# Fitting an antibody to an Asp23 family protein

The surface this antibody covers has three parts: the end of a helix with the loop that follows it, a strand leading into a second loop, and another strand running into a proline-rich tail. It belongs to an Asp23 family protein from Pseudonocardia, and the binder is an Fv, a pair of heavy and light variable domains.

Target sequence: MNDIDVTDMNDTDIPVPPESGSCADTTHQAAAAVAAAVRACPLVAGLHPGDRDHTRTDHPDRDPVLGVRLDAGTVVVGVVGYHPTRVEDLARAVRRAVRGLHPDADVTVCVEDMLPTGPEPQ

Starting binder: VH: QVQLLQGGAGLLKPSETLSLTCAVYGGSFTLKFVSWIRQPPGKGLEWIGEIFPDGTINYNPSLESRISISVDTSKNQVFLRVRFVTAADTAVYFCSGKIYELGENQDVVIWGQGTMVTVSS VL: DIVMTQSPLSLPVTPGEPASISCRSSQSLVFSNGKNFLVWYLQKPGQAPHLLIYLASNRASGVPGRFSGSGSGTDFTLKISRVEVEDVGVYYCMQNLQYPLTFGQGTKLEIK

Predicted starting complex, target first:
């Protein structure tokens, strides 16, 4: 009587994570966590989706996470830094922040723009 | 609301070490960097240096041999030391902090009130 | 070091009249993104400096519309369309293109 098991596809073989939304929700939340970690880096002035607007994580019902794209095993981050600090130090800090969340990820850091350091606007 | 409070001794003799503090407190924020600026009485502003809590430090080359800037990230306190002071180091010393509050579009700068330092023999 | 030169150094003004302050840099302040890394501050008597203009022409939050910044490269101007009594103080330009960050000498604006 195992033929009936195949036709009974409601809630079948897919484990449901507790309180999780859709796959788009999980991806968006993961991207938002990366964005928050990167934005907290002292050398990071902001996140940036790139000139072609490709570095982002979209969601059908929520605002996109700009500056973070999650590919399989790869995290792509677009950032704005503080000039004249060194771009190498910026990229290293961003990779460290992302790997704090995803230790095994390949991390691509795109430095898209720089803002000046020093005493500036409130 | 995030605020910035300066501290440290204001009266020194030549050859002593100037030690100043800059504490950032209040609210929830991330400290991005702190800049030190000084102003001799009746004169203009001079940038001393800046520190990022990740350990990145940039000094004015004219002072670099005599200064150190450090941070205690657990307390959001930044320190300026200037060794072997002379009368030329007499100035009001300001710190300014760049901070990020969660959900804001831009980092913002706050200034300390200034500390008058007098070096006299 | 980039040298910043302001003129005039003293600027007596009648309230209601315009004022103009020049700032010149010894090198271009244009960064590779096309923006000018030039800042204007006002220091009122007894206070820390506060920001008026950043990136040469953008007014900081809360700064009255009578203040405007212009210029590019090595020549910059701060204008006040109608001076108010509360505008008295010392105006500084600063470059933040390269270390060390450097200020102009200051322009003291006062009511005559």
């Amino acid at each position: 009587m195992n033929d009936i098991d195949v036709t009974d596809m409601n809630d079948t073989d897919i484990p449901v994570p507790p309180e999780s939304g859709s796959c788009a929700d999980t991806t968006h939340q993961a991207a938002a966590a990366v964005a928050a970690a990167v934005r907290a880096c002292p050398l990071v002035a902001g996140l940036h989706p790139g000139d072609r607007d490709h570095t982002r994580t979209d969601h059908p019902d929520r605002d996109p996470v700009l500056g973070v794209r999650l590919d399989a095993g790869t995290v792509v981050v677009g950032v704005v830094g503080y000039h004249p600090t060194r771009v190498e130090d910026l990229a290293r800090a961003v990779r460290r922040a992302v790997r704090g969340l995803h230790p095994d990820a390949d991390v691509t850091v795109c430095v898209e723009d720089m803002l000046p350091t020093g005493p500036e606007p409130q | 609301q995030v605020q910035l409070l300066q501290g440290g001794a204001g009266l020194l003799k030549p050859s002593e070490t100037l030690s100043l503090t800059c504490a950032v407190y209040g609210g929830s924020f991330t400290l991005k960097f702190v800049s030190w600026i000084r102003q001799p009485p009746g004169k203009g502003l001079e940038w001393i240096g800046e520190i990022f809590p990740d350990g990145t430090i940039n000094y004015n080359p004219s002072l670099e041999s005599r200064i150190s800037i450090s941070v205690d990230t657990s307390k959001n306190q930044v320190f300026l030391r200037v060794r072997f002071v002379t009368a030329a180091d007499t100035a009001v010393y300001f710190c300014s902090g760049k901070i990020y509050e969660l959900g804001e579009n831009q980092d913002v700068v706050i200034w300390g009130q200034g500390t008058m330092v007098t070096v006299s023999s | 070091d980039i040298v910043m030169t302001q003129s005039p150094l003293s600027l007596p003004v009648t309230p209601g009249e315009p004022a103009s302050i020049s700032c010149r840099s010894s090198q271009s302040l244009v960064f590779s993104n096309g923006k000018n890394f030039l800042v204007w501050y006002l220091q009122k008597p007894g206070q820390a400096p506060h920001l008026l203009i950043y990136l040469a022409s953008n007014r900081a939050s809360g700064v009255p519309g009578r203040f405007s910044g212009s210029g590019s490269g090595t020549d910059f101007t701060l204008k006040i369309s109608r001076v108010e009594v509360e505008d008295v103080g010392v105006y500084y330009c600063m470059q933040n293109l390269q270390y060390p960050l450097t200020f102009g000498q200051g322009t003291k604006l006062e009511i005559k």

Every structure and outcome here is a computed prediction, untested by experiment. Each candidate adds several mutations to the parent, the best design up to that point. Residues are numbered sequentially along each chain rather than by an antibody scheme. Binder residues are marked heavy or light, and the others are the target's.

## 1. True or false: would heavy K98V, N105S and V109K with light L101F boost predicted affinity?

True, predicted affinity goes up sharply. Heavy K98 lies against the target's Y82, which the shorter valine only grazes. Heavy V109 covers P119, E120 and P121, while lysine concentrates on E120. Heavy 105 and light 101 make only faint contacts before and after.

Removing a positive charge beside an aromatic ring and adding one near a glutamate may suit this surface, though no new salt bridge appears and no single mutation can take the credit. This candidate becomes the parent, carrying all four forward.

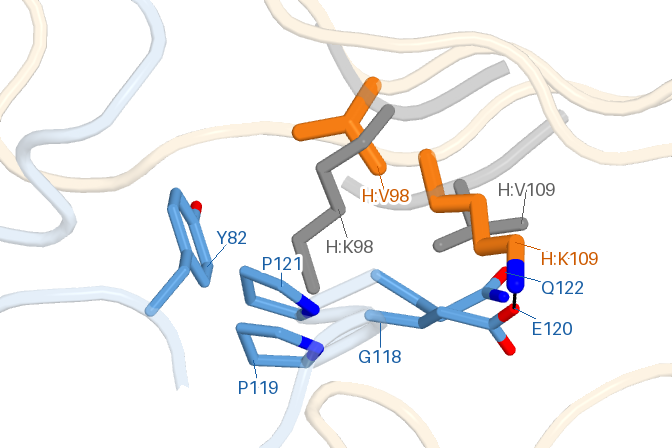
Heavy V109K and K98V near target Y82 and G118 to Q122, with old side chains gray, new ones orange and target residues blue. Only one of the repeated predictions is pictured each time, with dashes for its possible hydrogen bonds; the discussion ignores those that don't recur across predictions.

## 2. Is heavy D107L with light F37M and Y99N predicted to enhance affinity, reduce it or be neutral?

It reduces predicted affinity severely, and no reliable binding pose emerges. In the parent, heavy D107 forms a salt bridge with R39 and a hydrogen bond with Y82, neither of which a leucine side chain can make. Light F37 rests on H83, L115 and P116, and light Y99 on P84. Losing both rings probably compounds the damage.

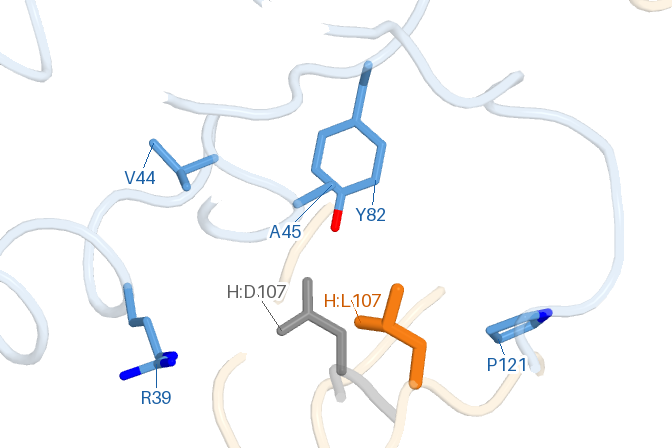
Heavy D107L beside target R39, A45 and Y82.

## 3. Could heavy Y100A with light F37M, N96G and L97F give a tighter predicted hold?

No, the predicted hold is much looser. Heavy Y100 lies along R39, which alanine hardly reaches, and light G96 gives up the asparagine's close fit against P116. Light M37 keeps H83 and P116 but trades L115 for M114, while light F97 retains the backbone hydrogen bond to H83. New backbone hydrogen bonds to R39 form elsewhere, apparently too little to repay the lost packing.

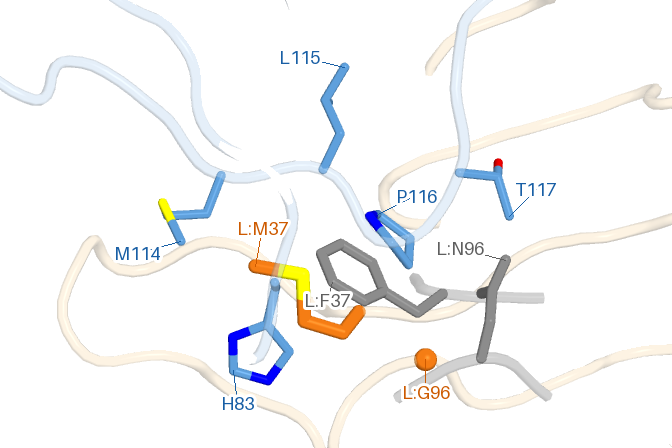
Light F37M and N96G near target H83 and M114 to T117.

## 4. Do heavy F52I, V108I and K109W with light L97N undermine the parent's predicted binding?

Yes, they undermine it in the model. Heavy I52 keeps the phenylalanine's contact with L43 but exchanges T85 for P42, and heavy I108 loses the valine's faint touch on P121. Heavy W109 leaves E120 to spread across T117, G118 and P119, and light N97 adds a hydrogen bond to H83.

These new contacts do not explain the decline. Losses elsewhere may, including heavy T30 against A40 and light N96 against P116.

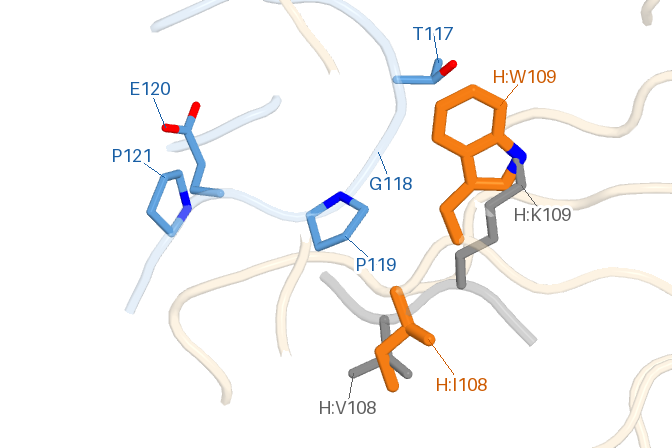
Heavy K109W and V108I along target T117 to P121.

## 5. Does predicted binding rise after heavy T30V, K32I and Y100W with light L97Q?

No, predicted binding falls steeply, and the complex has no dependable arrangement. The parent's heavy K32 hydrogen-bonds to the backbone of R39, C41 and V44. Carbonyl oxygens at the end of a helix are natural partners for a lysine amine, and isoleucine offers them nothing. That is a plausible cause, although heavy T30 and Y100 also sit on this helix, at A40 and R39.

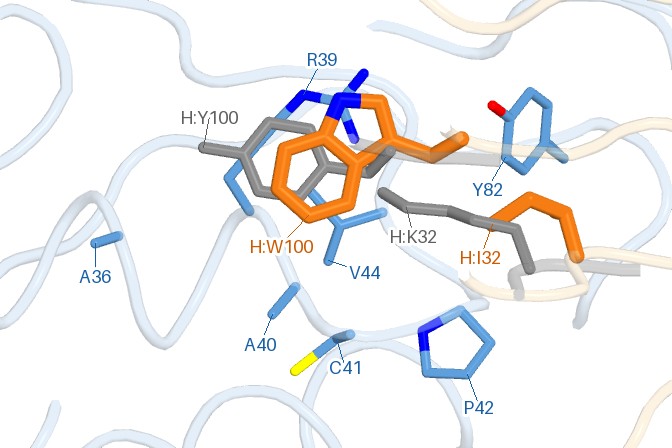
Heavy K32I and Y100W around target R39 to P42 and V44.

## 6. With heavy T30L, D54N, D107S and V108L, is the modelled complex more or less stable?

It is predicted to be far less stable. Heavy S107 only brushes Y82 and E120, without the aspartate's salt bridge to R39 or hydrogen bond to Y82. The rest changes less: heavy L30 still meets A40, heavy N54 stays marginal at L43, and heavy L108 slips off P121. The missing carboxylate looks like the main cost.

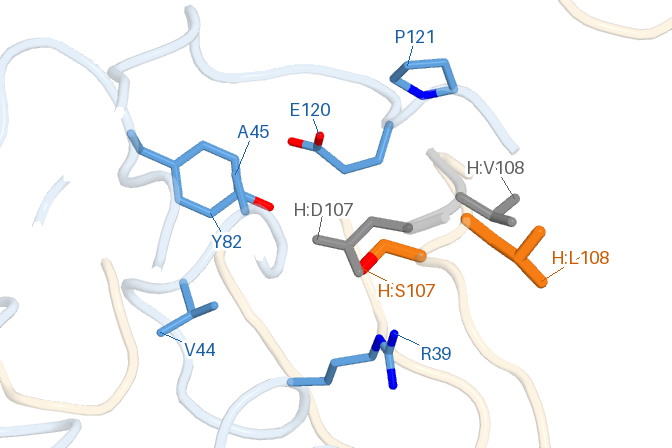
Heavy D107S and V108L near target R39, Y82, E120 and P121.

## 7. True or false: would heavy K32M and P53V with light N33K raise predicted affinity?

False; predicted affinity drops a long way, leaving no trustworthy pose. Methionine has roughly the reach of heavy K32 but lacks its amine for bonding to the target backbone. Heavy P53V replaces a ring that sits on P42, and light N33K replaces an amide that hydrogen-bonds to D113 and the M114 backbone. Lysine might seem a good partner for D113, but any benefit is invisible in this combination.

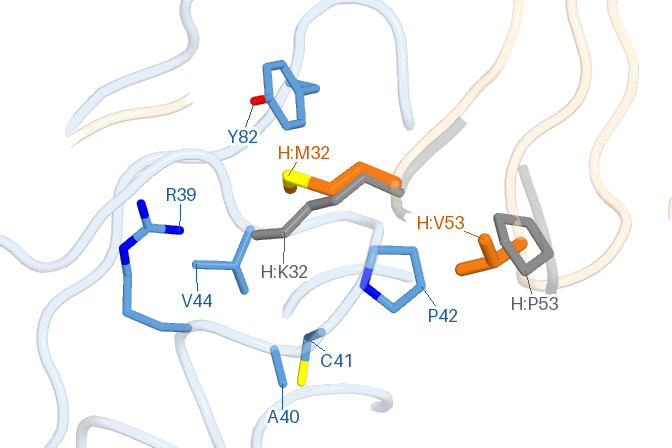
Heavy K32M and P53V, overlaid on the parent's pose, near target R39 to P42 and V44.

## 8. Would you class heavy Q106A with light F37L and N96S as enhancing, reducing or neutral for predicted affinity?

Strongly reducing, according to the prediction. Light F37 spans H83, L115 and P116, whereas leucine holds only P116. Light S96 also draws back from that proline, and heavy 106 is peripheral in either form. The smaller light-chain residues seem to underfill the space between the target's histidine loop and its tail.

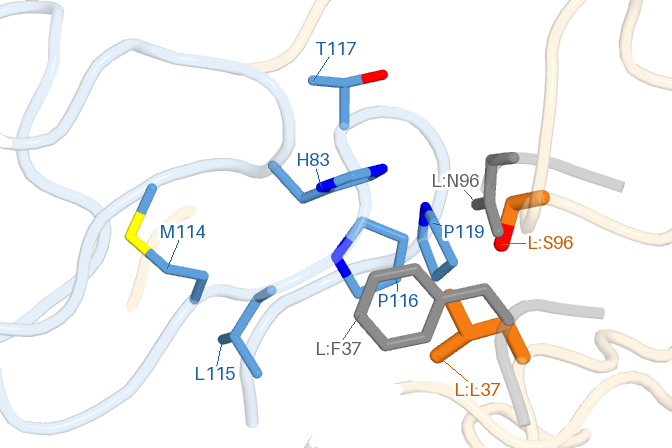
Light F37L and N96S facing target H83, L115 and P116.

## 9. Could heavy T30G and F52E with light A60T and S61N tighten the modelled grip?

No, the modelled grip loosens greatly. Heavy F52 bridges L43 and T85, while glutamate merely skims P84 and T85, and a charge is probably a poor match for this uncharged patch. Heavy G30 loses A40, and heavy D54 ends up near the like-charged D89. The two light mutations stay at or beyond the interface's edge.

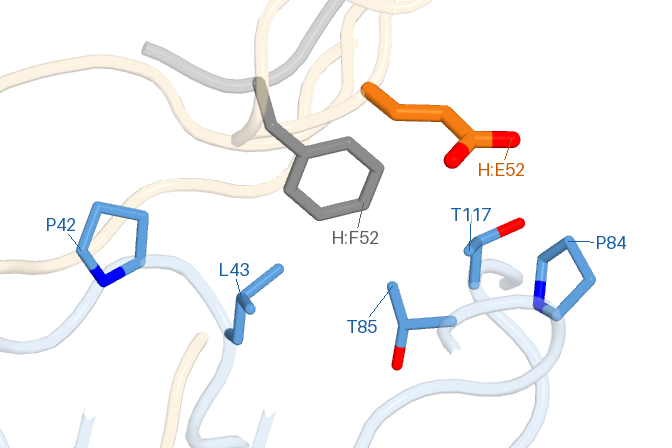
Heavy F52E among target P42, L43, P84 and T85.

## 10. Do heavy K32E, F52L and D107T with light L55S erode what the parent is predicted to do well?

Yes, they erode predicted binding badly, and no convincing pose remains. Heavy K32E puts a negative charge where the parent donates hydrogen bonds to backbone oxygens, and heavy D107T removes the charge that pairs with R39. Heavy F52L and light L55S also shrink side chains that cover L43 and P116, respectively. Any of these could contribute.

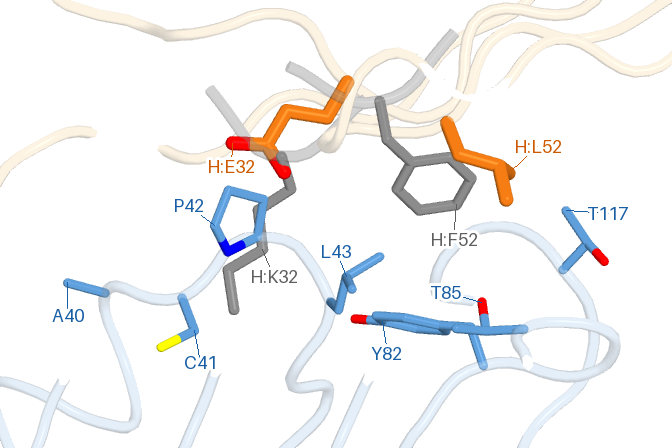
Heavy K32E and F52L near target C41, P42, L43 and T85.

## 11. Does binding increase in the model after heavy Y100F and D107E with light S61G?

No, predicted binding falls heavily. Heavy F100 still lies against R39, and light G61 gives up only a passing contact with Q122. Heavy E107 keeps the hydrogen bond to Y82 but loses the salt bridge to R39. Since the charge is unchanged, the aspartate's shorter length may be what lets it engage both partners.

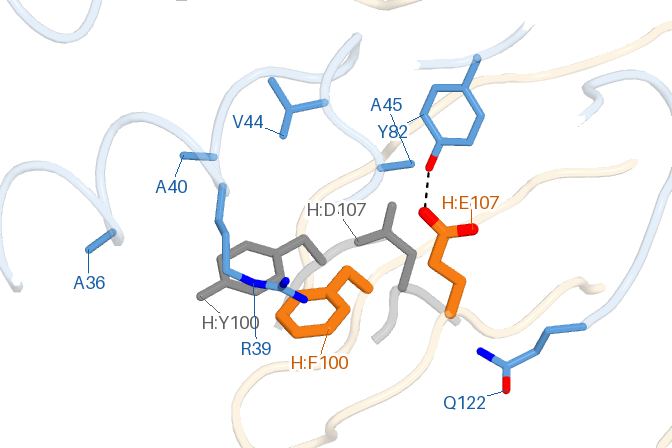
Heavy D107E and Y100F beside target R39, A45 and Y82.

## 12. If heavy T30S and S105K go in with light F31G and L97V, does predicted stability go up or down?

Neither: the modelled complex is about equally stable. Heavy S30 keeps A40, heavy K105 remains marginal at R39, and light V97 preserves the backbone hydrogen bond to H83. Light G31 loses the phenylalanine's packing on H83 and M114, while light F101 settles onto P84. Either the ring at light 31 matters little or other changes offset its loss. The parent stays as it is.

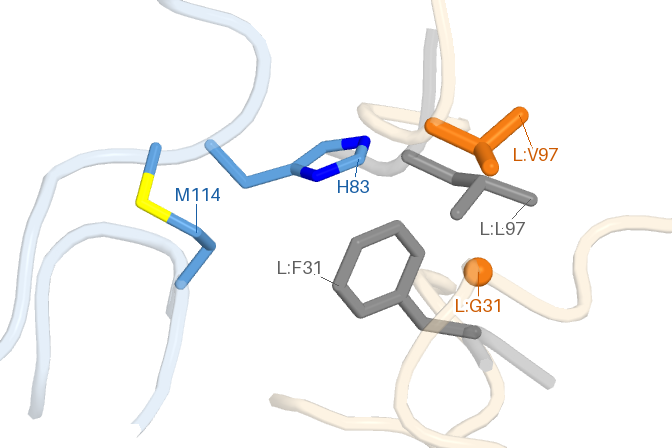
Light L97V and F31G next to target H83 and M114.

## 13. True or false: would heavy P53T and N58Y with light L97S improve predicted affinity?

True, predicted affinity rises by a wide margin. Heavy N58 has no stable target contact, but tyrosine reaches across to rest on T85 and hydrogen-bond to the R86 backbone. Heavy T53 eases away from P42, and light S97 keeps the backbone bond to H83. Elsewhere, heavy V98, heavy Q106 and light F101 gain packing, while light K35 loses its salt bridge to D113.

The tyrosine is the likeliest contributor, though it is not tested alone. All three mutations pass into the new parent.

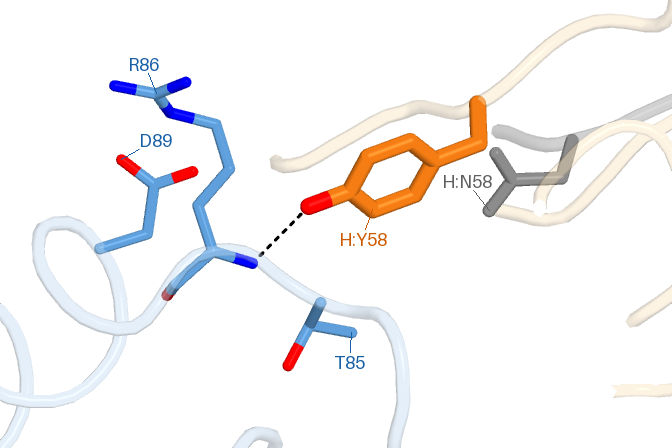
Heavy N58Y beside target T85, R86 and D89.

## 14. Where does heavy F33Y with light F31M, F37Y and N96D fall: predicted to enhance affinity, reduce it or leave it level?

It greatly reduces predicted affinity, with no credible pose. The parent's heavy F33 sits on Y82 and T117, light F31 on H83 and M114, and light F37 on H83, L115 and P116. Light N96 lies loosely beside P116. Two extra hydroxyls and a carboxylate may be hard to accommodate here, since enclosed polar groups need partners to replace the water they lose.

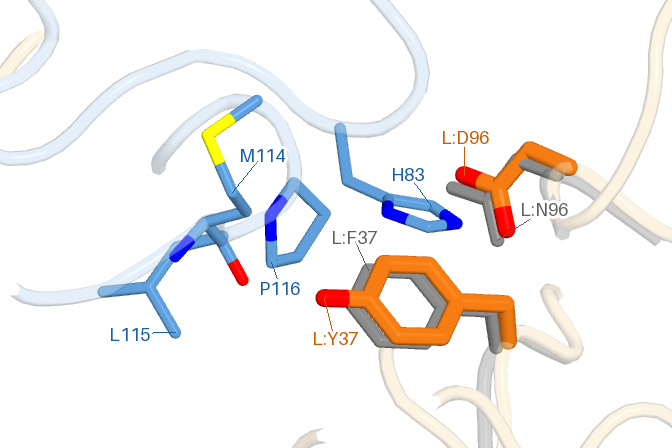
Light F37Y and N96D, overlaid on the parent's pose, near target H83 and M114 to P116.

## What this target wants

Candidate 13 is the best design overall, with a confidently modelled interface and far stronger predicted binding than the start. It carries heavy P53T, N58Y, K98V, N105S and V109K, plus light L97S and L101F.

Final binder: VH: QVQLLQGGAGLLKPSETLSLTCAVYGGSFTLKFVSWIRQPPGKGLEWIGEIFTDGTIYYNPSLESRISISVDTSKNQVFLRVRFVTAADTAVYFCSGVIYELGESQDVKIWGQGTMVTVSS VL: DIVMTQSPLSLPVTPGEPASISCRSSQSLVFSNGKNFLVWYLQKPGQAPHLLIYLASNRASGVPGRFSGSGSGTDFTLKISRVEVEDVGVYYCMQNSQYPFTFGQGTKLEIK

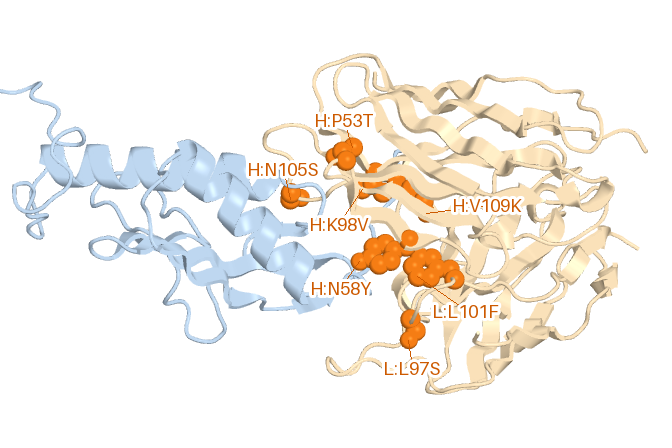
The final complex, with the target pale blue, the binder pale orange and side chains that differ from the start as orange spheres.

Because mutations always come in groups, each position's role is an inference. Around the helix end, the predictions favor lysine at heavy 32 for the backbone of R39, C41 and V44, and aspartate at heavy 107 for R39 and Y82. Every candidate that replaces either does much worse.

Around these anchors, they favor aromatic rings: heavy Y100 on R39, heavy F33 on Y82, heavy F52 on L43 and T85, heavy Y58 on T85 and R86, and light F37 between H83 and P116. Along the tail, they favor valine at heavy 98 and lysine at heavy 109. Light 97 binds through its backbone and appears to accept leucine, valine or serine.

The predictions argue against shrinking those rings, lengthening heavy D107, altering light N96, or adding hydroxyls and negative charges to the closely packed center.